Minibinder variants against the MGS-like domain of PurH

The target is the MGS-like domain of the bifunctional purine biosynthesis protein PurH from Pseudomonas aeruginosa.

Target sequence: TRLPIRRALISVSDKTGVVDFARELVALGVEILSTGGTYKLLRDNGISAVEVADYTGFPEMMDGRVKTLHPKVHGGILGRRDLDGAVMEQHGIKPIDLVAVNLYPFEATVARPDCDLPTAIENIDIGGPTMVRSAAKNHKDVAIVV

Starting binder sequence: DEFDDSRRLRMFLVFKSDVDERQVARIVRSFKRMARAEAEKLGREVVFRVVAEEDDDGNSWYTLTAYIR

A model of the two together, with the target as the first chain:
């Protein structure tokens, strides 16, 4: 069974290449959710994106630190496509099929030749890590770019 | 007071083995372009590796790693 990627969350601090990546996703029919500076960058480059605050209907709080904690975001990432469909539909939670965030990894860990994705995730200390941990927990259904 | 991202040495793309092949091919190409742009920015080279993995439940996926070194 082929599983389409229909919705992506892109929230990156390193903007290198992200506009072209997002443009390709839009060309593939993928809806883009984004936050803060990433959202502004995508909009300024003509890329259709939905700001997470508008997507959740929950305004930014605490100087933007409460943006991606909403159940619509993490439920969309954590929801098992084969088991949680009814619960997701009941609560208006749509799947988020791809998550793109930067890691600001602990330098020694990421620089190691043997660093793998589970190891990189364990060394995450910042707000983006919650989204990556949720996606990694459900990697069966969610593509991850880090 | 400049944020230094010179320590970004790995980028990962993970996808399940049964994701739509046409989407995957284009997403992989775009990911590789992004990783090459990052390597160029840092004055480094990039090497890609793909690993196929499977868990005890029979789920399988691919991890594509960009090593920027």
């Amino acid at each position: 069974t082929r599983l389409p990627i229909r919705r992506a969350l892109i929230s990156v601090s390193d903007k290198t290449g992200v506009v072209d990546f997002a443009r390709e996703l839009v060309a593939l029919g993928v809806e883009i959710l984004s936050t803060g500076g990433t959202y502004k960058l995508l909009r300024d480059n003509g890329i259709s994106a939905v700001e997470v605050a508008d997507y959740t209907g929950f305004p930014e709080m605490m100087d933007g630190r409460v943006k991606t904690l909403h159940p619509k975001v993490h439920g969309g990432i954590l929801g098992r496509r084969d088991l949680d469909g009814a619960v997701m539909e009941q609560h208006g939670i749509k799947p988020i099929d791809l998550v793109a965030v930067n890691l600001y990894p602990f330098e020694a860990t990421v620089a190691r030749p043997d660093c793998d994705l589970p190891t990189a995730i364990e060394n995450i200390d910042i707000g983006g890590p919650t989204m990556v941990r949720s996606a990694a927990k459900n990697h069966k259904d969610v593509a991850i770019v880090v | 007071d400049e944020f230094d991202d010179s320590r970004r040495l790995r980028m990962f793309l993970v996808f399940k083995s049964d994701v739509d092949e046409r989407q995957v091919a284009r997403i992989v190409r775009s990911f590789k372009r992004m990783a090459r742009a990052e390597a160029e920015k840092l004055g480094r080279e990039v090497v890609f590796r793909v690993v196929a993995e499977e868990d005890d439940d029979g789920n399988s996926w691919y991890t594509l790693t960009a090593y920027i070194r």

All structures and binding effects described here are computed predictions, not measurements.

The first mutant, W61S, replaces a tryptophan on the binder's third strand that rests against target H139. With this substitution, predicted affinity holds steady, and the starting design remains the incumbent. The binder shifts: S61 hydrogen-bonds to target H74, while the first strand loses its backbone pairing with target I144 and V146. New contacts elsewhere may offset that loss.

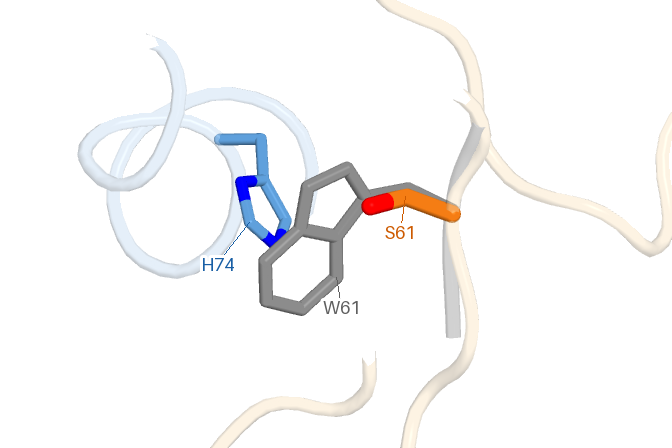
W61S near target H74, with the old binder overlaid on the new pose, the old side chain gray, the new one orange and the target blue. Dashes in these pictures mark polar contacts in a single prediction; the text follows the consensus of the predictions, so the two can differ.

D5K reverses the charge of a binder loop residue that has no stable target contact. Following D5K, modelled binding is essentially unaltered. The lysine finds no lasting partner either, so charge here probably matters little.

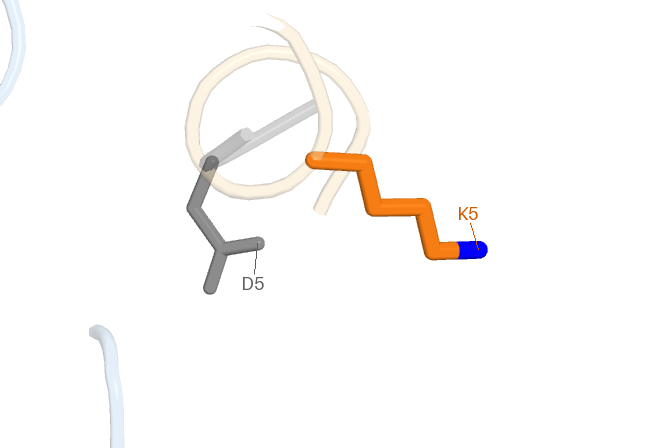
D5K, with the old binder overlaid on the new pose and no target residue close enough to draw.

V14P changes a first-strand valine whose backbone hydrogen-bonds to target I144. The complex shows improved predicted binding, and this mutant becomes the incumbent. P14 lies against target K140, D141, V142 and A143, and the strand slips in register, pairing binder R10 with target V146 and binder F12 with target I144. Proline has no amide hydrogen to donate, which may discourage the old pairing.

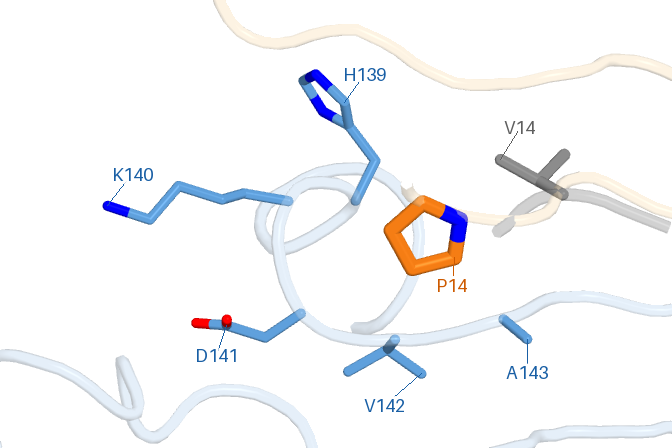
V14P beside target H139 to A143, with the old binder overlaid on the new pose.

R26L replaces an arginine on the binder's helix that touches target L28 and forms a salt bridge with target E24. Predicted affinity falls slightly. Leucine keeps the L28 contact but loses E24, a plausible source of the small cost.

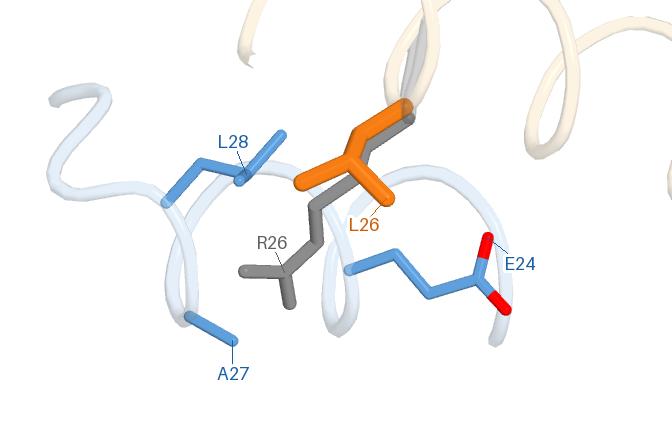
R26L with target E24, A27 and L28.

R10M/E38N alters the arginine paired through its backbone with target V146 and a helix glutamate that hydrogen-bonds to target T16, close to the like-charged target D14. Following the pair, computed binding is reduced. M10 keeps the pairing and N38 bonds to the T16 backbone, but binder Q23 and I27 lose touch with target I5. Any relief of charge repulsion seems outweighed, though neither substitution can be blamed alone.

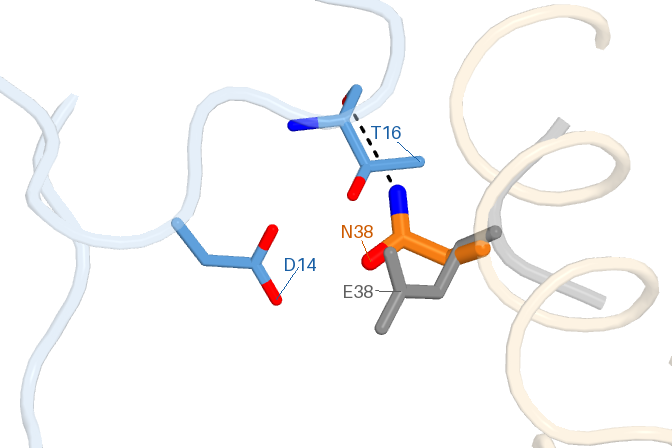
E38N with target D14 and T16.

R26W/F31H changes the arginine beside target E24 and L28 together with a helix phenylalanine that contacts target V145. The complex shows severely impaired predicted binding. No reliable pose emerges, so there are no contacts to interpret. A polar histidine facing a hydrophobic surface could be responsible, as could the bulk of tryptophan.

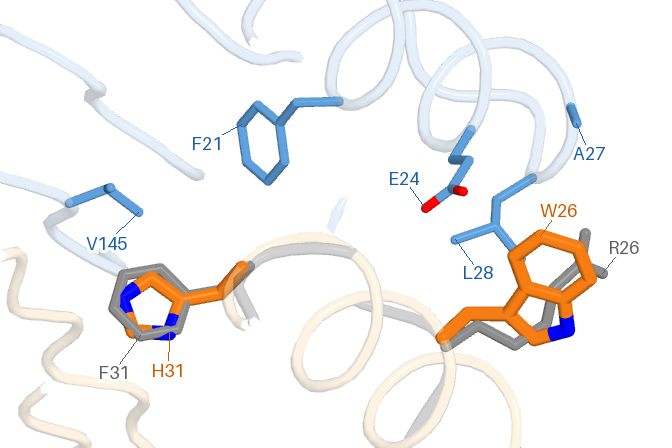
R26W/F31H with target F21, E24, A27, L28 and V145.

F12I replaces a first-strand phenylalanine that leans on target I144 and pairs with its backbone. The binder's expected affinity stays level. Isoleucine preserves both interactions, suggesting that they do not require an aromatic ring.

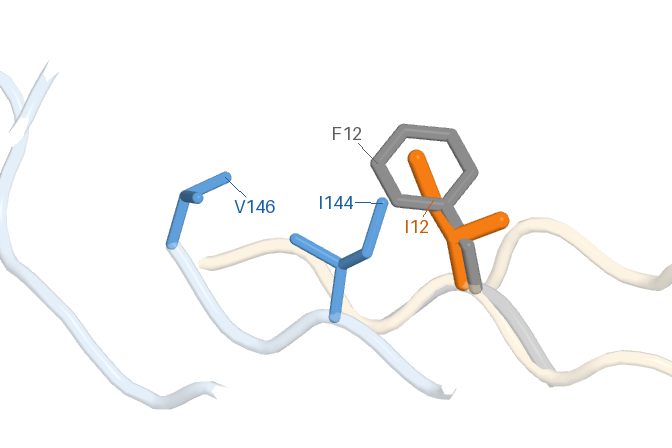
F12I with target I144 and V146.

F15W enlarges a binder loop residue with no persistent target contact. Following F15W, predicted binding is slightly enhanced, and the incumbent now carries V14P/F15W. The tryptophan has no steady partner either, so the contacts do not explain the gain.

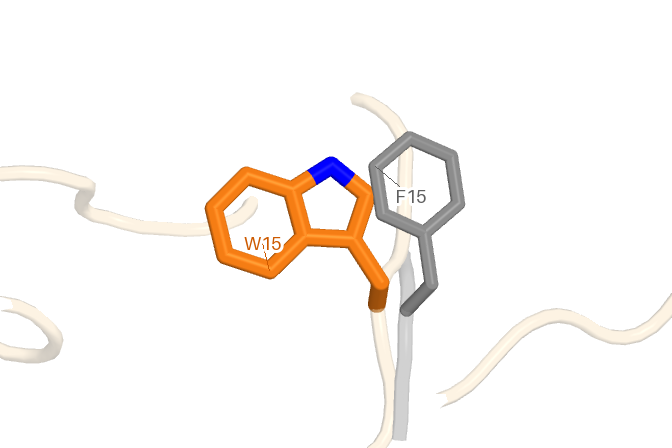
F15W, with no target residue close enough to draw.

M34F replaces a helix methionine that sits against target G17 and F21. The modelled complex shows greatly impaired binding. F34 reaches target T16 and V18 as well, but the binder moves and loses its strand pairing with target I144 and V146. The rigid ring probably cannot fit where flexible methionine does without displacing the binder.

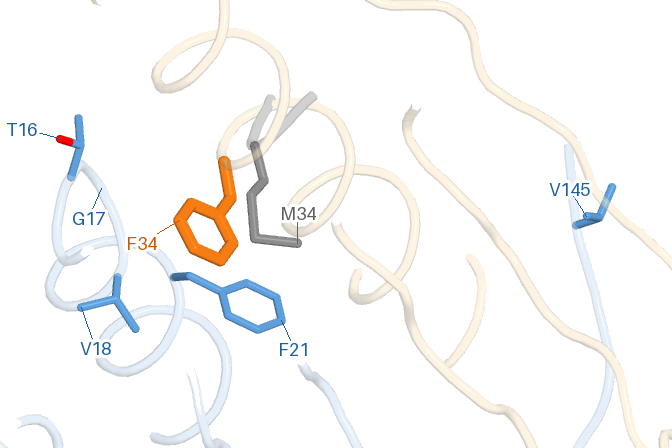
M34F with target T16, G17, V18, F21 and V145.

D57G removes a binder loop side chain that does not steadily engage the target. Predicted affinity is about the same. Glycine also makes no stable contact, consistent with a position outside the interface.

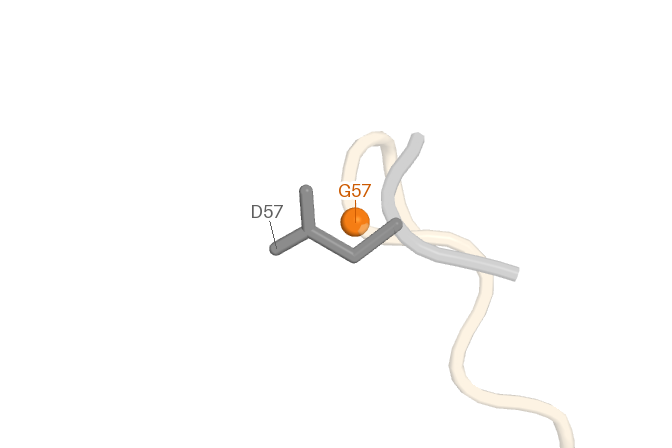
D57G, with no target residue close enough to draw.

N59Q lengthens a third-strand amide side chain that touches target K140. Following N59Q, computed binding is essentially unaltered. Glutamine meets the same lysine and appears to do the same job.

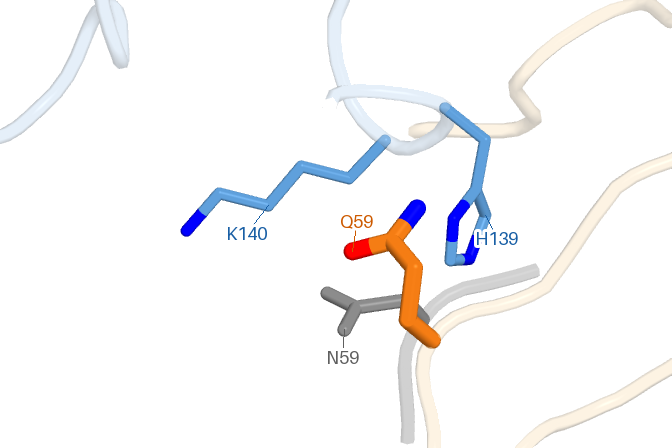
N59Q with target H139 and K140.

P14V restores the starting valine where proline contacts target K140 to A143. The complex shows roughly unchanged predicted binding, and the incumbent keeps proline. The pose shifts, with V14 pairing with the backbone of target V99 and touching target L117 and I121, while the pairing with target I144 and V146 disappears. This alternative placement may be why the reversal does not undo the earlier gain.

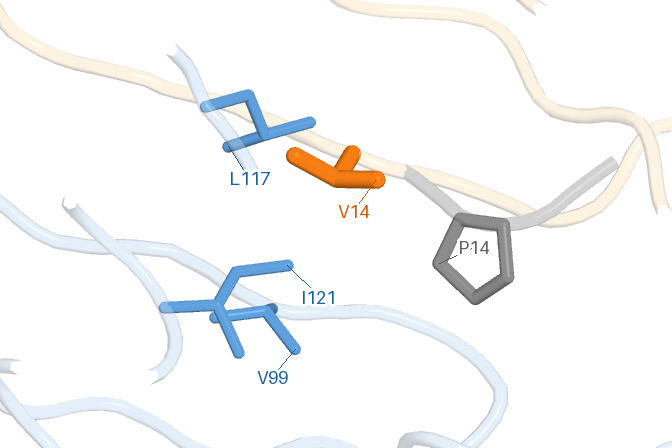
P14V with target V99, L117 and I121, the old binder overlaid on the new pose.

R26V puts a small branched residue in place of the arginine that bridges to target E24 and touches target L28. Modelled affinity holds steady. Valine contacts both residues without a charge, so the salt bridge seems dispensable. Keeping some contact with E24 may be what separates it from leucine.

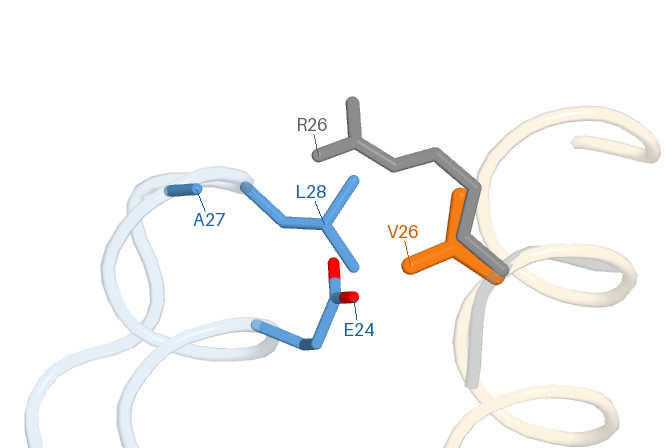
R26V with target E24, A27 and L28.

F12Y/S30A changes the phenylalanine paired with target I144 and a helix serine lying against target F21 and E24. Following the pair, predicted binding is enhanced, and both substitutions join the incumbent. Each position keeps its partners, and binder R33 gains salt bridges to target D20 and E24. Alanine favors helices and may suit the F21 ring better than serine, but its effect is not separated from that of tyrosine.

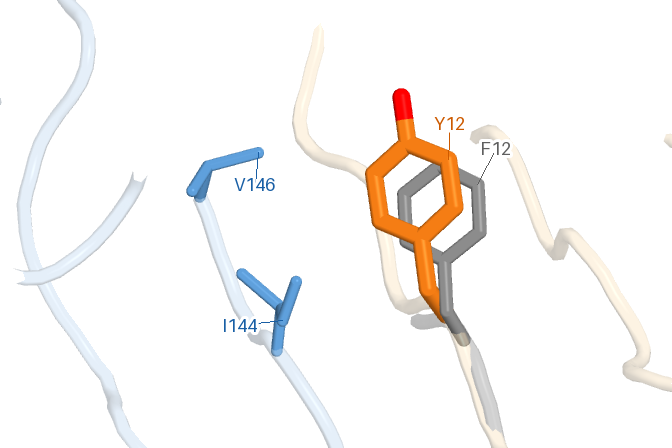
F12Y with target I144 and V146.

K41S shortens a helix lysine that lies along target T16 and hydrogen-bonds to it. The complex shows impaired computed binding. Serine only grazes T16, and the bridge from binder R33 to target D20 is lost. The lysine's reach probably helps anchor this end of the helix.

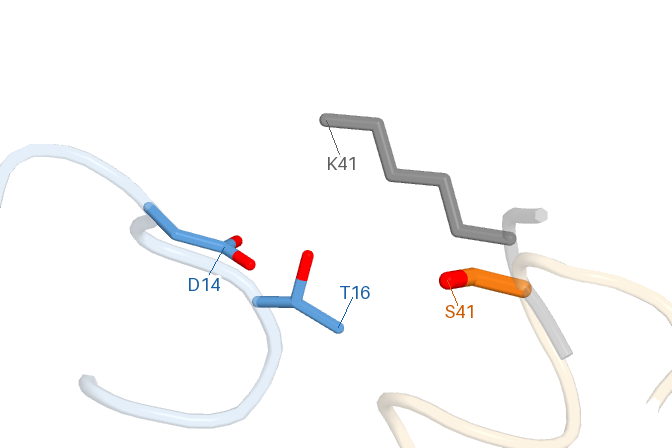
K41S with target D14 and T16.

M11I replaces a first-strand methionine in contact with target V145. Predicted affinity hardly moves. Isoleucine covers the same valine, so either hydrophobic side chain seems adequate.

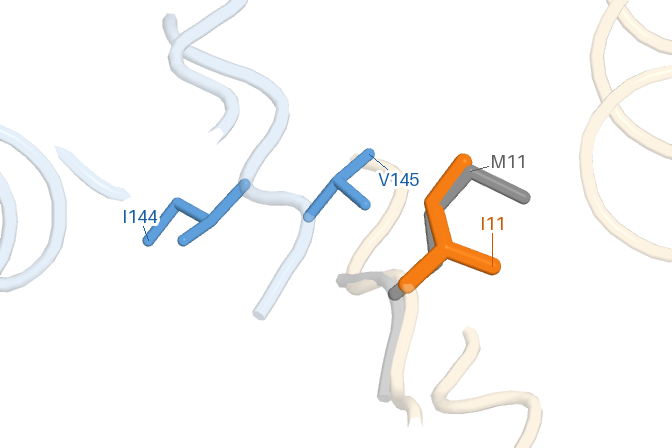
M11I with target I144 and V145.

P14V, now in the background carrying F12Y/S30A, removes the proline against target K140 to A143. Following P14V, expected binding is about the same, and proline stays. The binder again trades its pairing with target I144 and V146 for a backbone bond from V14 to target V99, this time touching target G128. Proline thus appears to select the pose more consistently than it raises predicted affinity.

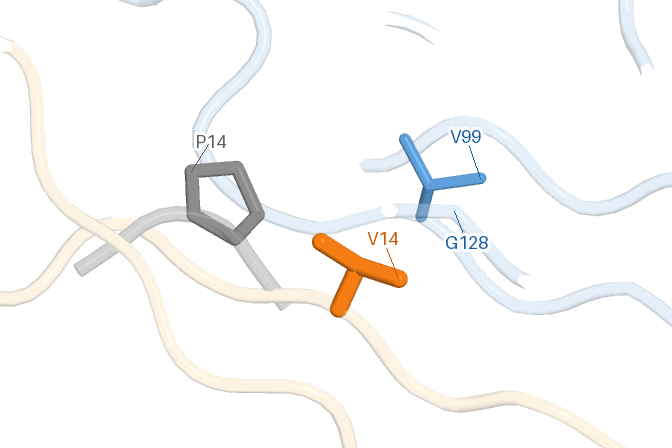
P14V with target V99 and G128, the old binder overlaid on the new pose.

R10L/K41S changes the arginine paired with target V146 and the lysine bonded to target T16. The complex shows impaired predicted binding. L10 keeps the backbone bond and also rests against V146, while S41 scarcely reaches T16. Since K41S alone is similarly unfavorable, it likely accounts for the loss.

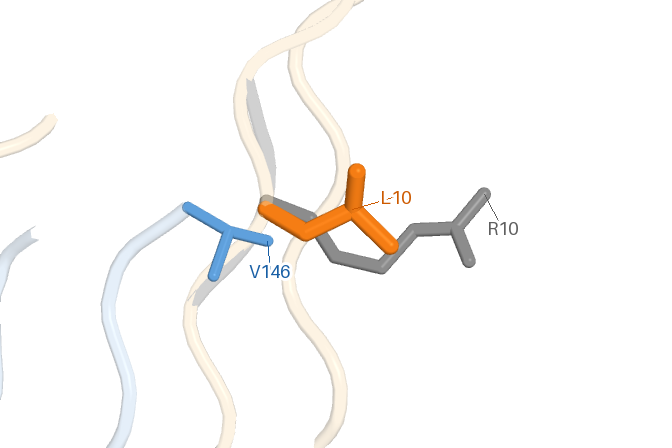
R10L with target V146.

The best design overall is F12Y/V14P/F15W/S30A. It is predicted to bind far better than the starting design, and its interface is modelled with confidence.

Final binder sequence: DEFDDSRRLRMYLPWKSDVDERQVARIVRAFKRMARAEAEKLGREVVFRVVAEEDDDGNSWYTLTAYIR

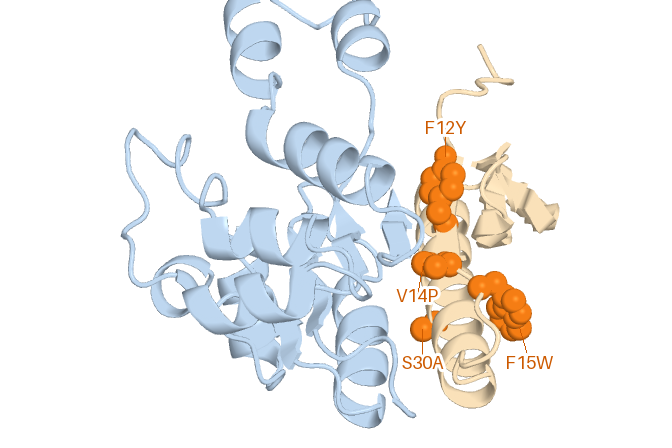
The final complex, with the target pale blue, the binder pale orange and side chains that differ from the start as orange spheres.

The predictions favor a binder that pairs a strand with target I144 to V146 and lays a helix along target T16 to L28. On the strand, binder positions 10 and 12 supply backbone hydrogen bonds that survive side-chain changes, position 11 accepts methionine or isoleucine against target V145, and proline at 14 appears to hold the register. Tryptophan at 15 adds a small, unexplained predicted benefit.

On the helix, the favored design presents hydrophobic I27 to target I5, L25 and L28, F31 to target V145, and flexible M34 to target G17 and F21. It has a small residue at 30, where alanine is favored in combination with Y12. Long polar side chains complete the interface, with R33 reaching target D20 and E24, and E38 and K41 reaching target T16. Position 26 takes arginine or valine about equally, and leucine slightly less well. The predictions argue against a bulky ring at 34, a short side chain at 41, and the combinations R26W/F31H and R10M/E38N.